# Substitutions in a minibinder against an FAD-binding domain-containing protein

The target is an FAD-binding domain-containing protein from Methanocorpusculaceae.

Target sequence: MYDVIISGAGAAGCVAAKLLADAGYSVLVAEKMSLLREKSCNGILIRKSIAITEHVFGQIPQAVRCNPQINKGFTLLNEQRVKSTVEGHGMNVWRNLFNYWMAVETEDAGARVLEKTEVIDFRIEEDHVAVSLLGKKTRTEKGRVLLGCDGVTGAVRKTLRNRPGDSIATYQTFSPGSVDLDPDYFHAYLQPEYSGHAAWCCIKDEFVVITVSGRDPSMLPEYYQKFTEYLVKEFDAELGDVQWEEYGLLPDVAPTNPVDIGEGRIFFAGDAANFLTPVCEGISPAFMSAYAFAEAYKRICKPGEDPNPEKLRDEYERNLASSREHMYQQWKMLGYASPRFAYLTNV

Starting minibinder sequence: MDDLRIFFKAFKAFSSNDSGSSEDFFKIYEEVQKDLNKMFTEVMKILFNTTNEEIKEEIIEFLKEIVEVMIEFNRVERKIKRRLKKRLKKRDED

A model of the two together, with the target as the first chain:
């Protein structure tokens, strides 16, 4: 029997697993995909994400980083064409390499990490969760708790809530070329012509990285075409053939889709908990929630002991409360800066 | 891949003996990292354009080996930095 079974080996899953494994807890991580897999993400680690990564995993390898090495912040052009600049200090990484590095460090810490193995179902028992895993064969593993870190459409949430989470679809491309935008900044655009949510542009090595998003995935090709034309016209973009493309889903942050940390012996972190900060920043909330969970677990019981699920949830909520409030304040500030998000000013 | 592993072994042995300057080690390390990142990017383009699932799996396993070499380089870099910090501290005490 494991202390914790974790669905998903992304940012949240690896942080929780690494922290618990380091402290001597028995951890199983099941990842549906290969541990080296695509993730639609700009790959910018903000200051808080860097700090948590270095604390949990140690020095970030130079090999996962790309140029420009330092991100100075982001720009935002709202639908009324008012530009805002937010200064910061970030690190530019290849997200798939960064994820694989974290998974390797997690396994080296003593967690059992299974790739190509999906959590497909579970049954809550009095003193454990019986978790159904689908790999080459179906198998059942027992854990004292199950932590869902499997994203917006993950099977854990779908099973527990009998519905998928609300989501925003994304489409991202990598094209060799140039654009007359400051490569040290991540550039966000809220014009409704270019997205149902937001559009983004940044530089990673020789690539111009272009992202569009919206609630209706069928609109993404039109958004992409219009946004690309805008970049050519307004910023003299010169784009070669698309070398690489990625699709993704983000939680749709709204009053009707609040942060969800689970129920009973089932817990959530990261995207699976509807925990997302503005401008497509999902890494730091994933880190913060997973950190909060792991510290809560360590506080209430020793390795091999049965945690009281209600005490664990209370402690997890206590550890997460300030980060959740900060997240909602960030969305509220975006609502003041952009009419498109004004519905979030009263969250 | 065999050539890359042979190079990594030589790099680890060179770094452990510390017969050259630390600046030379970090320059070589940076060059190797750039080559590995470039190779990773080129292989990812191949993976993206591949439709055969067996070939995709072989490419994914190759990419994992590249990343594992990158991880080992990071561990060696940490060892070198700790040795240099220790040597500077000893020099100051003298």
């Amino acid at each position: 029997m494991y202390d914790v079974i974790i669905s998903g080996a992304g940012a949240a899953g690896c942080v929780a697993a690494k922290l618990l494994a380091d402290a001597g807890y028995s951890v199983l991580v099941a990842e549906k995909m290969s541990l080296l897999r695509e993730k639609s993400c700009n790959g910018i680690l903000i200051r808080k994400s860097i700090a948590i990564t270095e604390h949990v995993f140690g020095q970030i390898p130079q090999a996962v980083r790309c140029n420009p090495q330092i991100n100075k912040g982001f720009t935002l052009l709202n639908e009324q064409r008012v530009k805002s600049t937010v200064e910061g200090h970030g690190m530019n990484v290849w997200r798939n390499l960064f994820n694989y590095w974290m998974a390797v460090e997690t396994e080296d810490a003593g967690a059992r990490v299974l790739e190509k193995t999906e959590v497909i179902d579970f049954r809550i028992e009095e003193d454990h969760v019986a978790v159904s895993l689908l790999g080459k064969k179906t198998r059942t593993e027992k854990g004292r708790v199950l932590l869902g870190c499997d994203g917006v459409t993950g099977a854990v949430r779908k099973t527990l809530r009998n519905r998928p989470g609300d989501s925003i679809a994304t489409y991202q491309t990598f094209s060799p070329g140039s654009v007359d935008l400051d490569p040290d900044y991540f550039h966000a655009y809220l014009q409704p012509e270019y997205s149902g949510h937001a559009a983004w542009c940044c530089i990673k090595d020789e690539f111009v990285v272009i992202t569009v998003s919206g609630r209706d995935p069928s609109m993404l090709p039109e958004y992409y075409q219009k946004f690309t034309e805008y970049l050519v016209k307004e910023f003299d973009a010169e784009l070669g053939d698309v070398q690489w493309e990625e699709y993704g889903l983000l939680p749709d942050v709204a009053p009707t889709n609040p942060v969800d940390i689970g129920e009973g012996r089932i817990f959530f972190a990261g995207d699976a908990a509807n925990f997302l900060t503005p401008v497509c920043e999902g890494i730091s909330p994933a880190f913060m929630s997973a950190y909060a969970f792991a510290e809560a677990y360590k506080r209430i019981c020793k390795p091999g002991e049965d945690p009281n699920p209600e005490k664990l949830r209370d402690e997890y909520e206590r550890n997460l409360a300030s980060s959740r409030e900060h997240m909602y304040q960030q969305w509220k500030m975006l609502g003041y800066a952009s009419p498109r998000f004004a519905y979030l000013t009263n969250v | 891949m065999d050539d890359l592993r042979i190079f990594f072994k030589a790099f680890k042995a060179f770094s452990s003996n510390d017969s050259g300057s630390s600046e030379d080690f970090f320059k070589i390390y940076e060059e190797v990292q750039k080559d590995l990142n470039k190779m990773f990017t080129e292989v990812m383009k191949i993976l993206f354009n591949t439709t055969n699932e067996e070939i995709k799996e072989e490419i994914i396993e190759f990419l994992k080996e590249i990343v594992e070499v990158m991880i080992e380089f990071n561990r060696v870099e940490r060892k070198i930095k700790r040795r240099l910090k220790k040597r500077l501290k000893k020099r100051d005490e003298d």

All structures and effects on binding described here are computed, and none has been tested by experiment.

## K81A

The first variant replaces binder K81, on helix 3, with alanine. The lysine forms a hydrogen bond with Q59 in a target loop. The result is a predicted loss against the starting design, which remains the running best. The variant cannot be placed reliably on the target, but a methyl group cannot make that bond, which suggests that the lysine's reach and polar tip are useful.

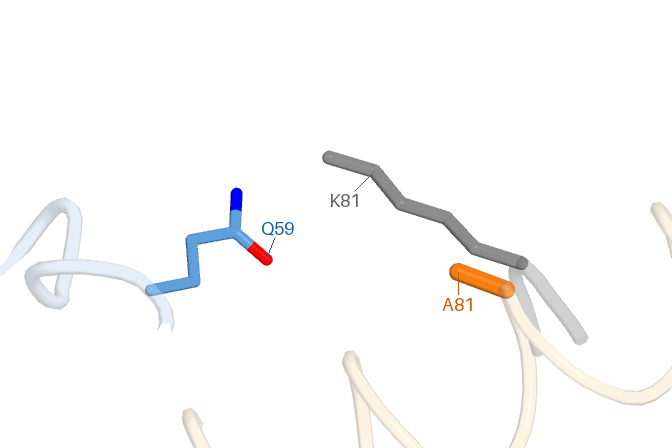
K81A beside target Q59, with the old side chain in gray, the new one in orange and target residues in blue. Each close-up shows one of several predicted models, with close polar atoms joined by dashes; the description keeps to bonds found in a majority of the models.

## K64L and E68L

Both substitutions put leucine on helix 3. Binder K64 lies against target L36 and Y100 and forms a salt bridge with E115, while binder E68 hydrogen-bonds to target Y100. The variant scores far below the running best, and its binding mode is uncertain. Leucine preserves neither polar interaction, a plausible cause, although the cost cannot be divided between the positions.

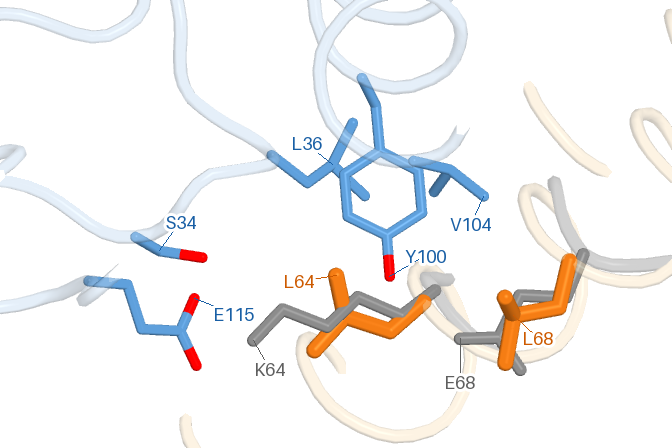
K64L and E68L, overlaid on the earlier design's pose, near target L36, Y100 and E115.

## F48N

On helix 2, binder F48 rests against target Q243, W244 and E245. Exchanging it for asparagine leaves the prediction essentially unchanged, and the running best is retained. N48 keeps only the contact with W244, while binder V67 picks up target L97. A large hydrophobic ring appears dispensable at position 48.

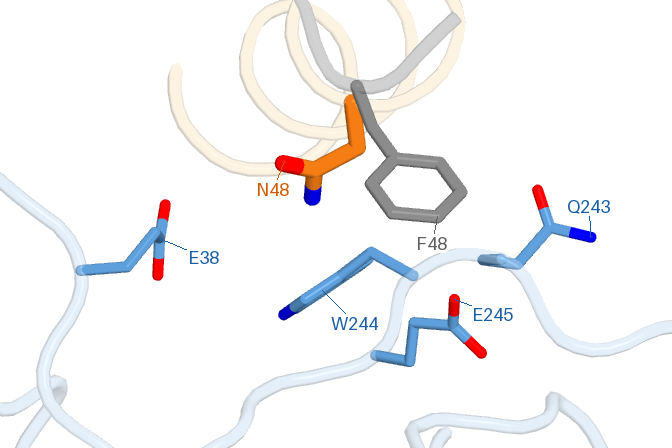
F48N with target E38, Q243, W244 and E245.

## N74I

Binder N74, on helix 3, hydrogen-bonds to both the backbone and side chain of target Q59 and packs against P61. Isoleucine in its place brings a predicted loss. No dependable pose emerges. Although similar in size, isoleucine has no polar group, so it probably leaves this loop without the hydrogen-bonding partner that the amide supplies.

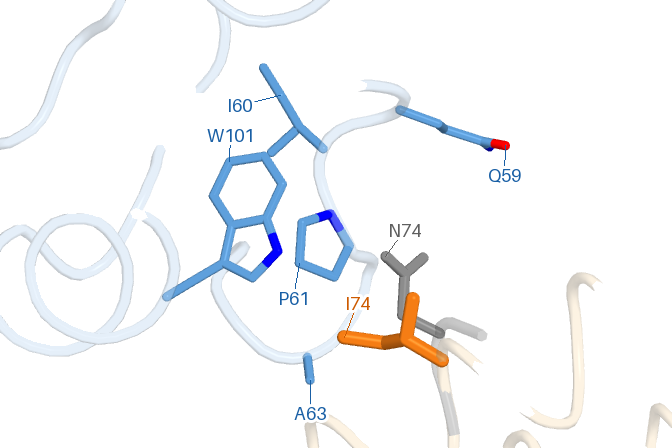
N74I near target Q59, I60 and P61.

## Y29K and I71S

Binder Y29, on helix 2, has no consistent contact with the target, whereas I71, on helix 3, packs against W101 and V104 of a target helix. Changing them to lysine and serine gives a large predicted loss, with no well-defined complex. A small, polar serine would cover that hydrophobic patch poorly, though Y29K could also contribute, perhaps by disturbing the binder's own fold.

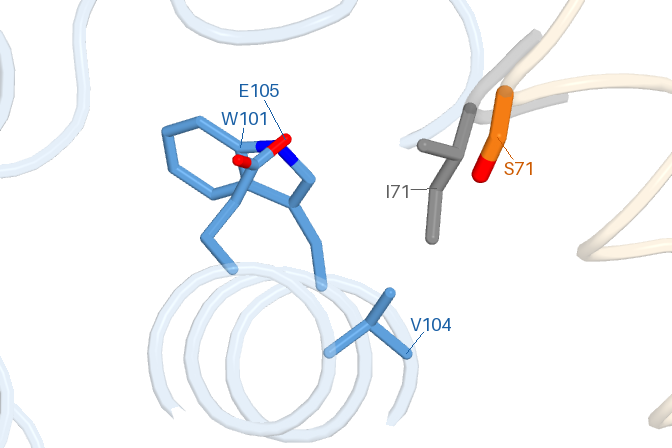
I71S, overlaid on the earlier design's pose, beside target W101, V104 and E105.

## Q33L and N37W

These substitutions lie a turn apart on helix 2. Binder Q33 touches target Q62 and A63, and binder N37 packs on A63 while hydrogen-bonding to the backbone of A63 and R65. The variant scores below the running best and lacks a reliable pose. Tryptophan may be too bulky to reproduce the amide's close approach to the backbone, but its effect is not separated from that of Q33L.

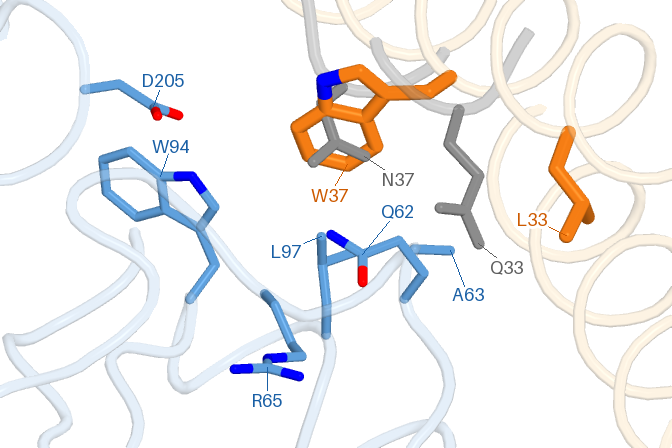
Q33L and N37W near target Q62, A63, R65 and W94.

## N49K

Binder N49 sits on helix 2 without a persistent target contact. Lysine here yields a predicted gain, and the variant becomes the running best. K49 only grazes target Q243, and binder V67 gains a contact with target L97. That contact also appears with F48N, without benefit, so the contacts do not explain the gain.

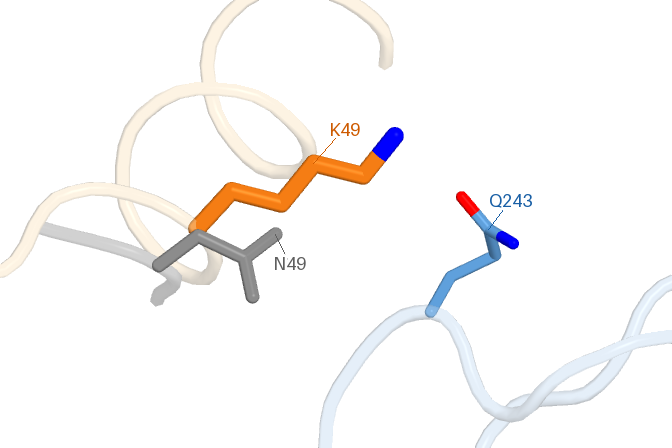
N49K beside target Q243.

## N37A and E57K

This variant alters binder N37, which hydrogen-bonds to the backbone of target A63 and R65, and binder E57 on helix 3, which forms a salt bridge with target K116. The predicted loss is large, and the binder's placement becomes uncertain. Alanine cannot make the side-chain hydrogen bonds, and lysine at 57 would face a like charge. Either change, or both, could be responsible.

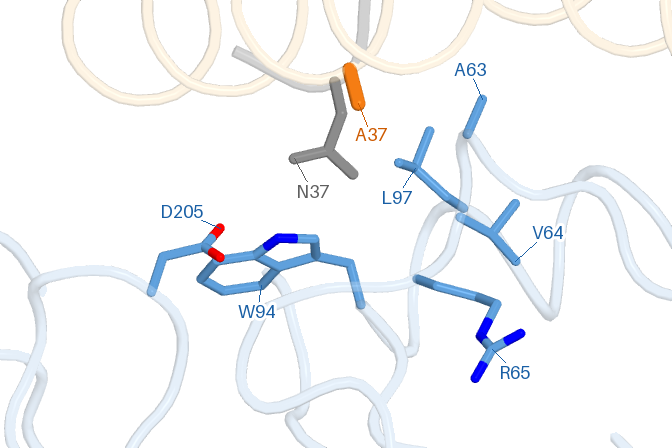
N37A with target A63, V64 and R65.

## M44H and F48H

Histidine replaces two residues on helix 2: binder M44, which only brushes target E38 and N96, and binder F48, which packs against target Q243, W244 and E245. The variant scores above the running best, and both histidines are carried forward with K49.

H44 hydrogen-bonds to target E38 and packs on W244, while H48 lies against both. Histidine combines a flat ring with polar nitrogens, which seems to suit a surface where a carboxylate neighbours a tryptophan. The gain belongs to the pair, as neither substitution is tried alone.

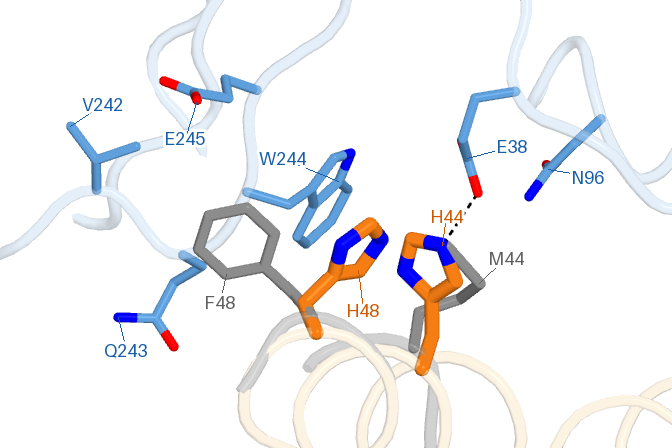
M44H and F48H near target E38, N96 and W244.

## I71G

Glycine removes the side chain of binder I71, which covers target W101 and V104. This variant falls far below the running best in score and has no trustworthy pose. The single substitution shows that the prediction depends strongly on position 71. Lost hydrophobic packing is a likely reason, in keeping with the I71S variant, although glycine may also destabilize helix 3.

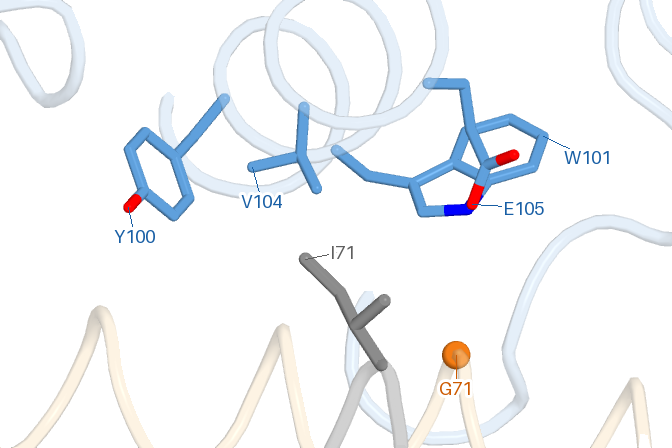
I71G beside target Y100, W101 and V104.

## I71F and K81Y

Aromatic residues replace binder I71, the partner of target W101 and V104, and binder K81, which hydrogen-bonds to target Q59. Together they produce a predicted loss.

F71 spreads across target P61, A63, V64, Y100 and W101 but leaves V104, and Y81 makes no stable contact. Binder N74 also loses its bond to the backbone of target Q59, while binder Q33 and M70 lose target Q62 and L97, respectively. The larger ring may displace its neighbours, but K81A indicates that giving up the lysine is costly in itself.

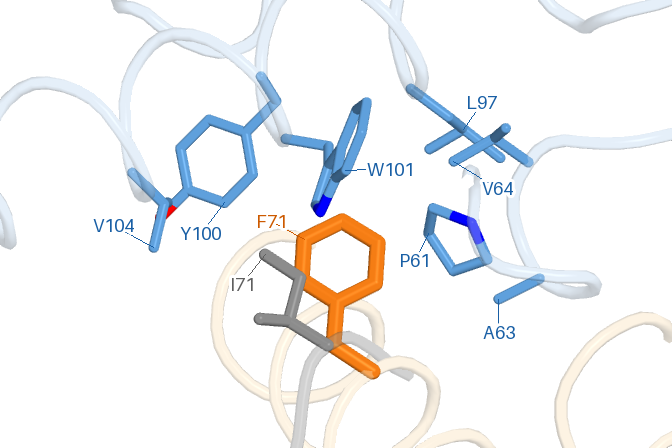
I71F among target P61, A63, V64, Y100, W101 and V104.

## N37W and R75K

In the running best, binder N37 hydrogen-bonds to the backbone of target A63, and binder R75, on helix 3, forms salt bridges with target E105 and D108. Substituting tryptophan and lysine leads to a large predicted loss and an unresolved binding mode. Lysine keeps the charge but may span both carboxylates less well than arginine. Every variant lacking N37 scores below its parent, which implicates the asparagine, although each carries a second substitution.

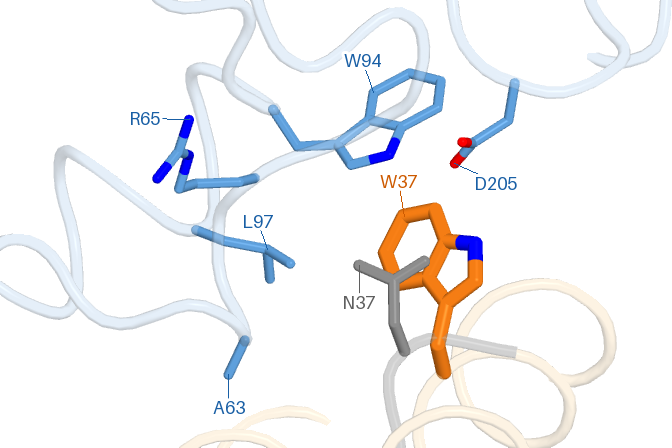
N37W near target A63, R65, W94 and L97.

## T41Y and M70L

Binder T41, on helix 2, contacts target F207, and binder M70, on helix 3, contacts target A63 and L97. With tyrosine and leucine at these positions, the variant scores far below the running best.

Y41 packs on target W94 instead, and L70 retains only A63. Binder K64 gains a hydrogen bond to target S34, but binder Q33 leaves target Q62 and binder N74 loses its bonds to target Q59. Such scattered changes suggest that the binder shifts, possibly to accommodate the tyrosine.

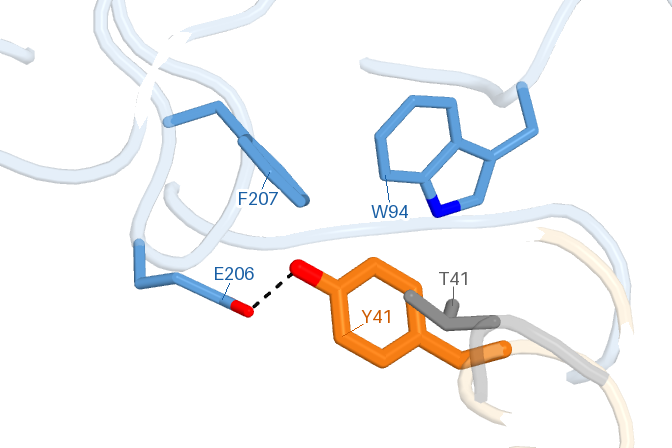
T41Y with target W94, E206 and F207.

## V67A and M70I

On helix 3, binder V67 packs against target Y100, and binder M70 against target A63 and L97. Alanine and isoleucine deliver a predicted gain, making this variant the running best.

Both new residues keep the same partners, and the contacts change on helix 2. Binder N37 regains packing on target A63 and its bond to the R65 backbone, and binder F40 regains target N96. Meanwhile, binder T41 and K45 lose target F207 and Q243, respectively. The more compact pair may let the helices settle better, though neither substitution can be credited alone.

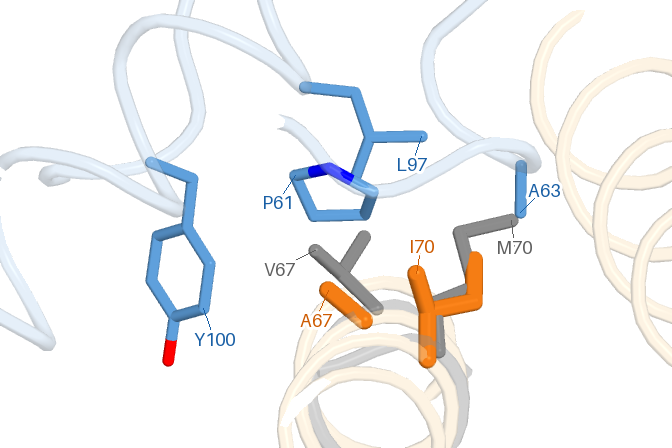
V67A and M70I near target A63, L97 and Y100.

## K64V and N74H

Binder K64 now hydrogen-bonds to target S34, besides packing on L36 and Y100 and pairing with E115. Binder N74 bonds to the backbone and side chain of target Q59 and touches P61. Valine and histidine in their places give a predicted loss.

V64 retains only L36, while H74 keeps the backbone bond and packs on Q59 and P61. Binder E68 gains packing on target Y100, but binder H44 loses a bond to target N96, binder E57 loses target K116, and binder E61 moves away from the like-charged target E115. Valine's short reach and lack of charge offer a likely explanation, though N74H may share the cost.

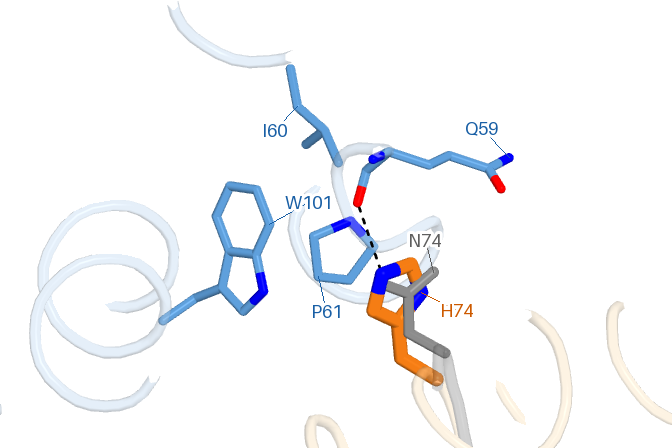
N74H beside target Q59, P61 and W101.

## L47K and K64V

Binder L47, on helix 2, makes only marginal contact with target E38. Here it becomes lysine, while valine replaces binder K64, the partner of target S34, L36, Y100 and E115. The variant scores below the running best.

K47 forms a salt bridge with target E38, but V64 again touches only L36, and the changes at binder H44, E57, E61 and E68 recur. This repetition points to K64V as the probable cause and leaves the value of L47K alone unknown.

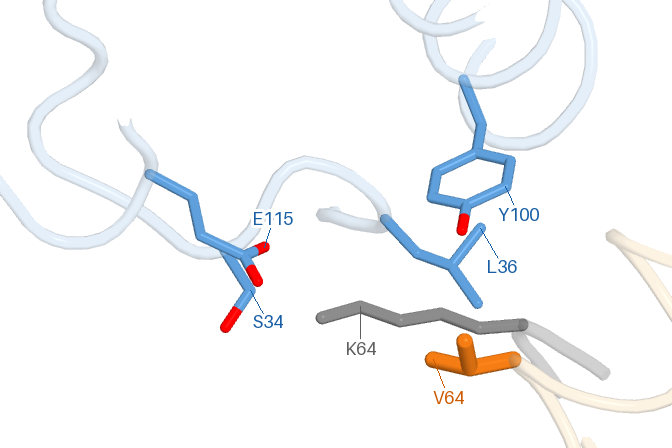
K64V near target S34, L36, Y100 and E115.

## The final design and what the target favors

The best design overall is the V67A and M70I variant, which also carries M44H, F48H and N49K. It scores far above the starting design, and its interface is modelled with confidence.

Final sequence: MDDLRIFFKAFKAFSSNDSGSSEDFFKIYEEVQKDLNKMFTEVHKILHKTTNEEIKEEIIEFLKEIAEVIIEFNRVERKIKRRLKKRLKKRDED

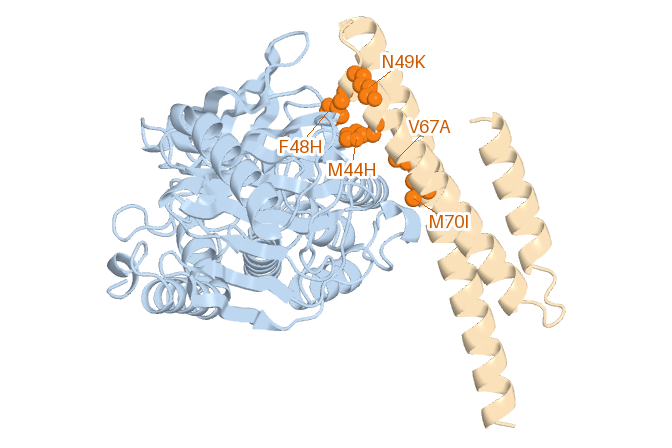
The final complex, with the target in pale blue, the binder in pale orange and side chains that differ from the start as orange spheres.

The predictions favor a closely fitted hydrophobic centre. Binder I71 covers target Y100, W101 and V104, with compact A67 and I70 alongside, on Y100 and on A63 and L97. Binder F40 and L63, which are never varied, cover target L36.

Around this centre, the predictions favor specific polar side chains. Single substitutions support N74 and K81 for hydrogen bonding to target Q59. Paired substitutions suggest keeping N37 against the backbone of target A63 and R65, and a long, positive K64 reaching target S34 and E115. They give weaker support to E57 opposite target K116, E68 at Y100, and R75 at E105 and D108. Histidines at binder positions 44 and 48 suit target E38 and W244, and lysine is favored at 49 for reasons that remain unclear.

The changes to avoid, on these predictions, are stripping the side chain from position 71 and trading the polar contacts at 64, 74 or 81 for aliphatic residues. Large aromatics at 37, 41, 71 and 81 also warrant caution, as they appear only in variants with a predicted loss, though always alongside another substitution.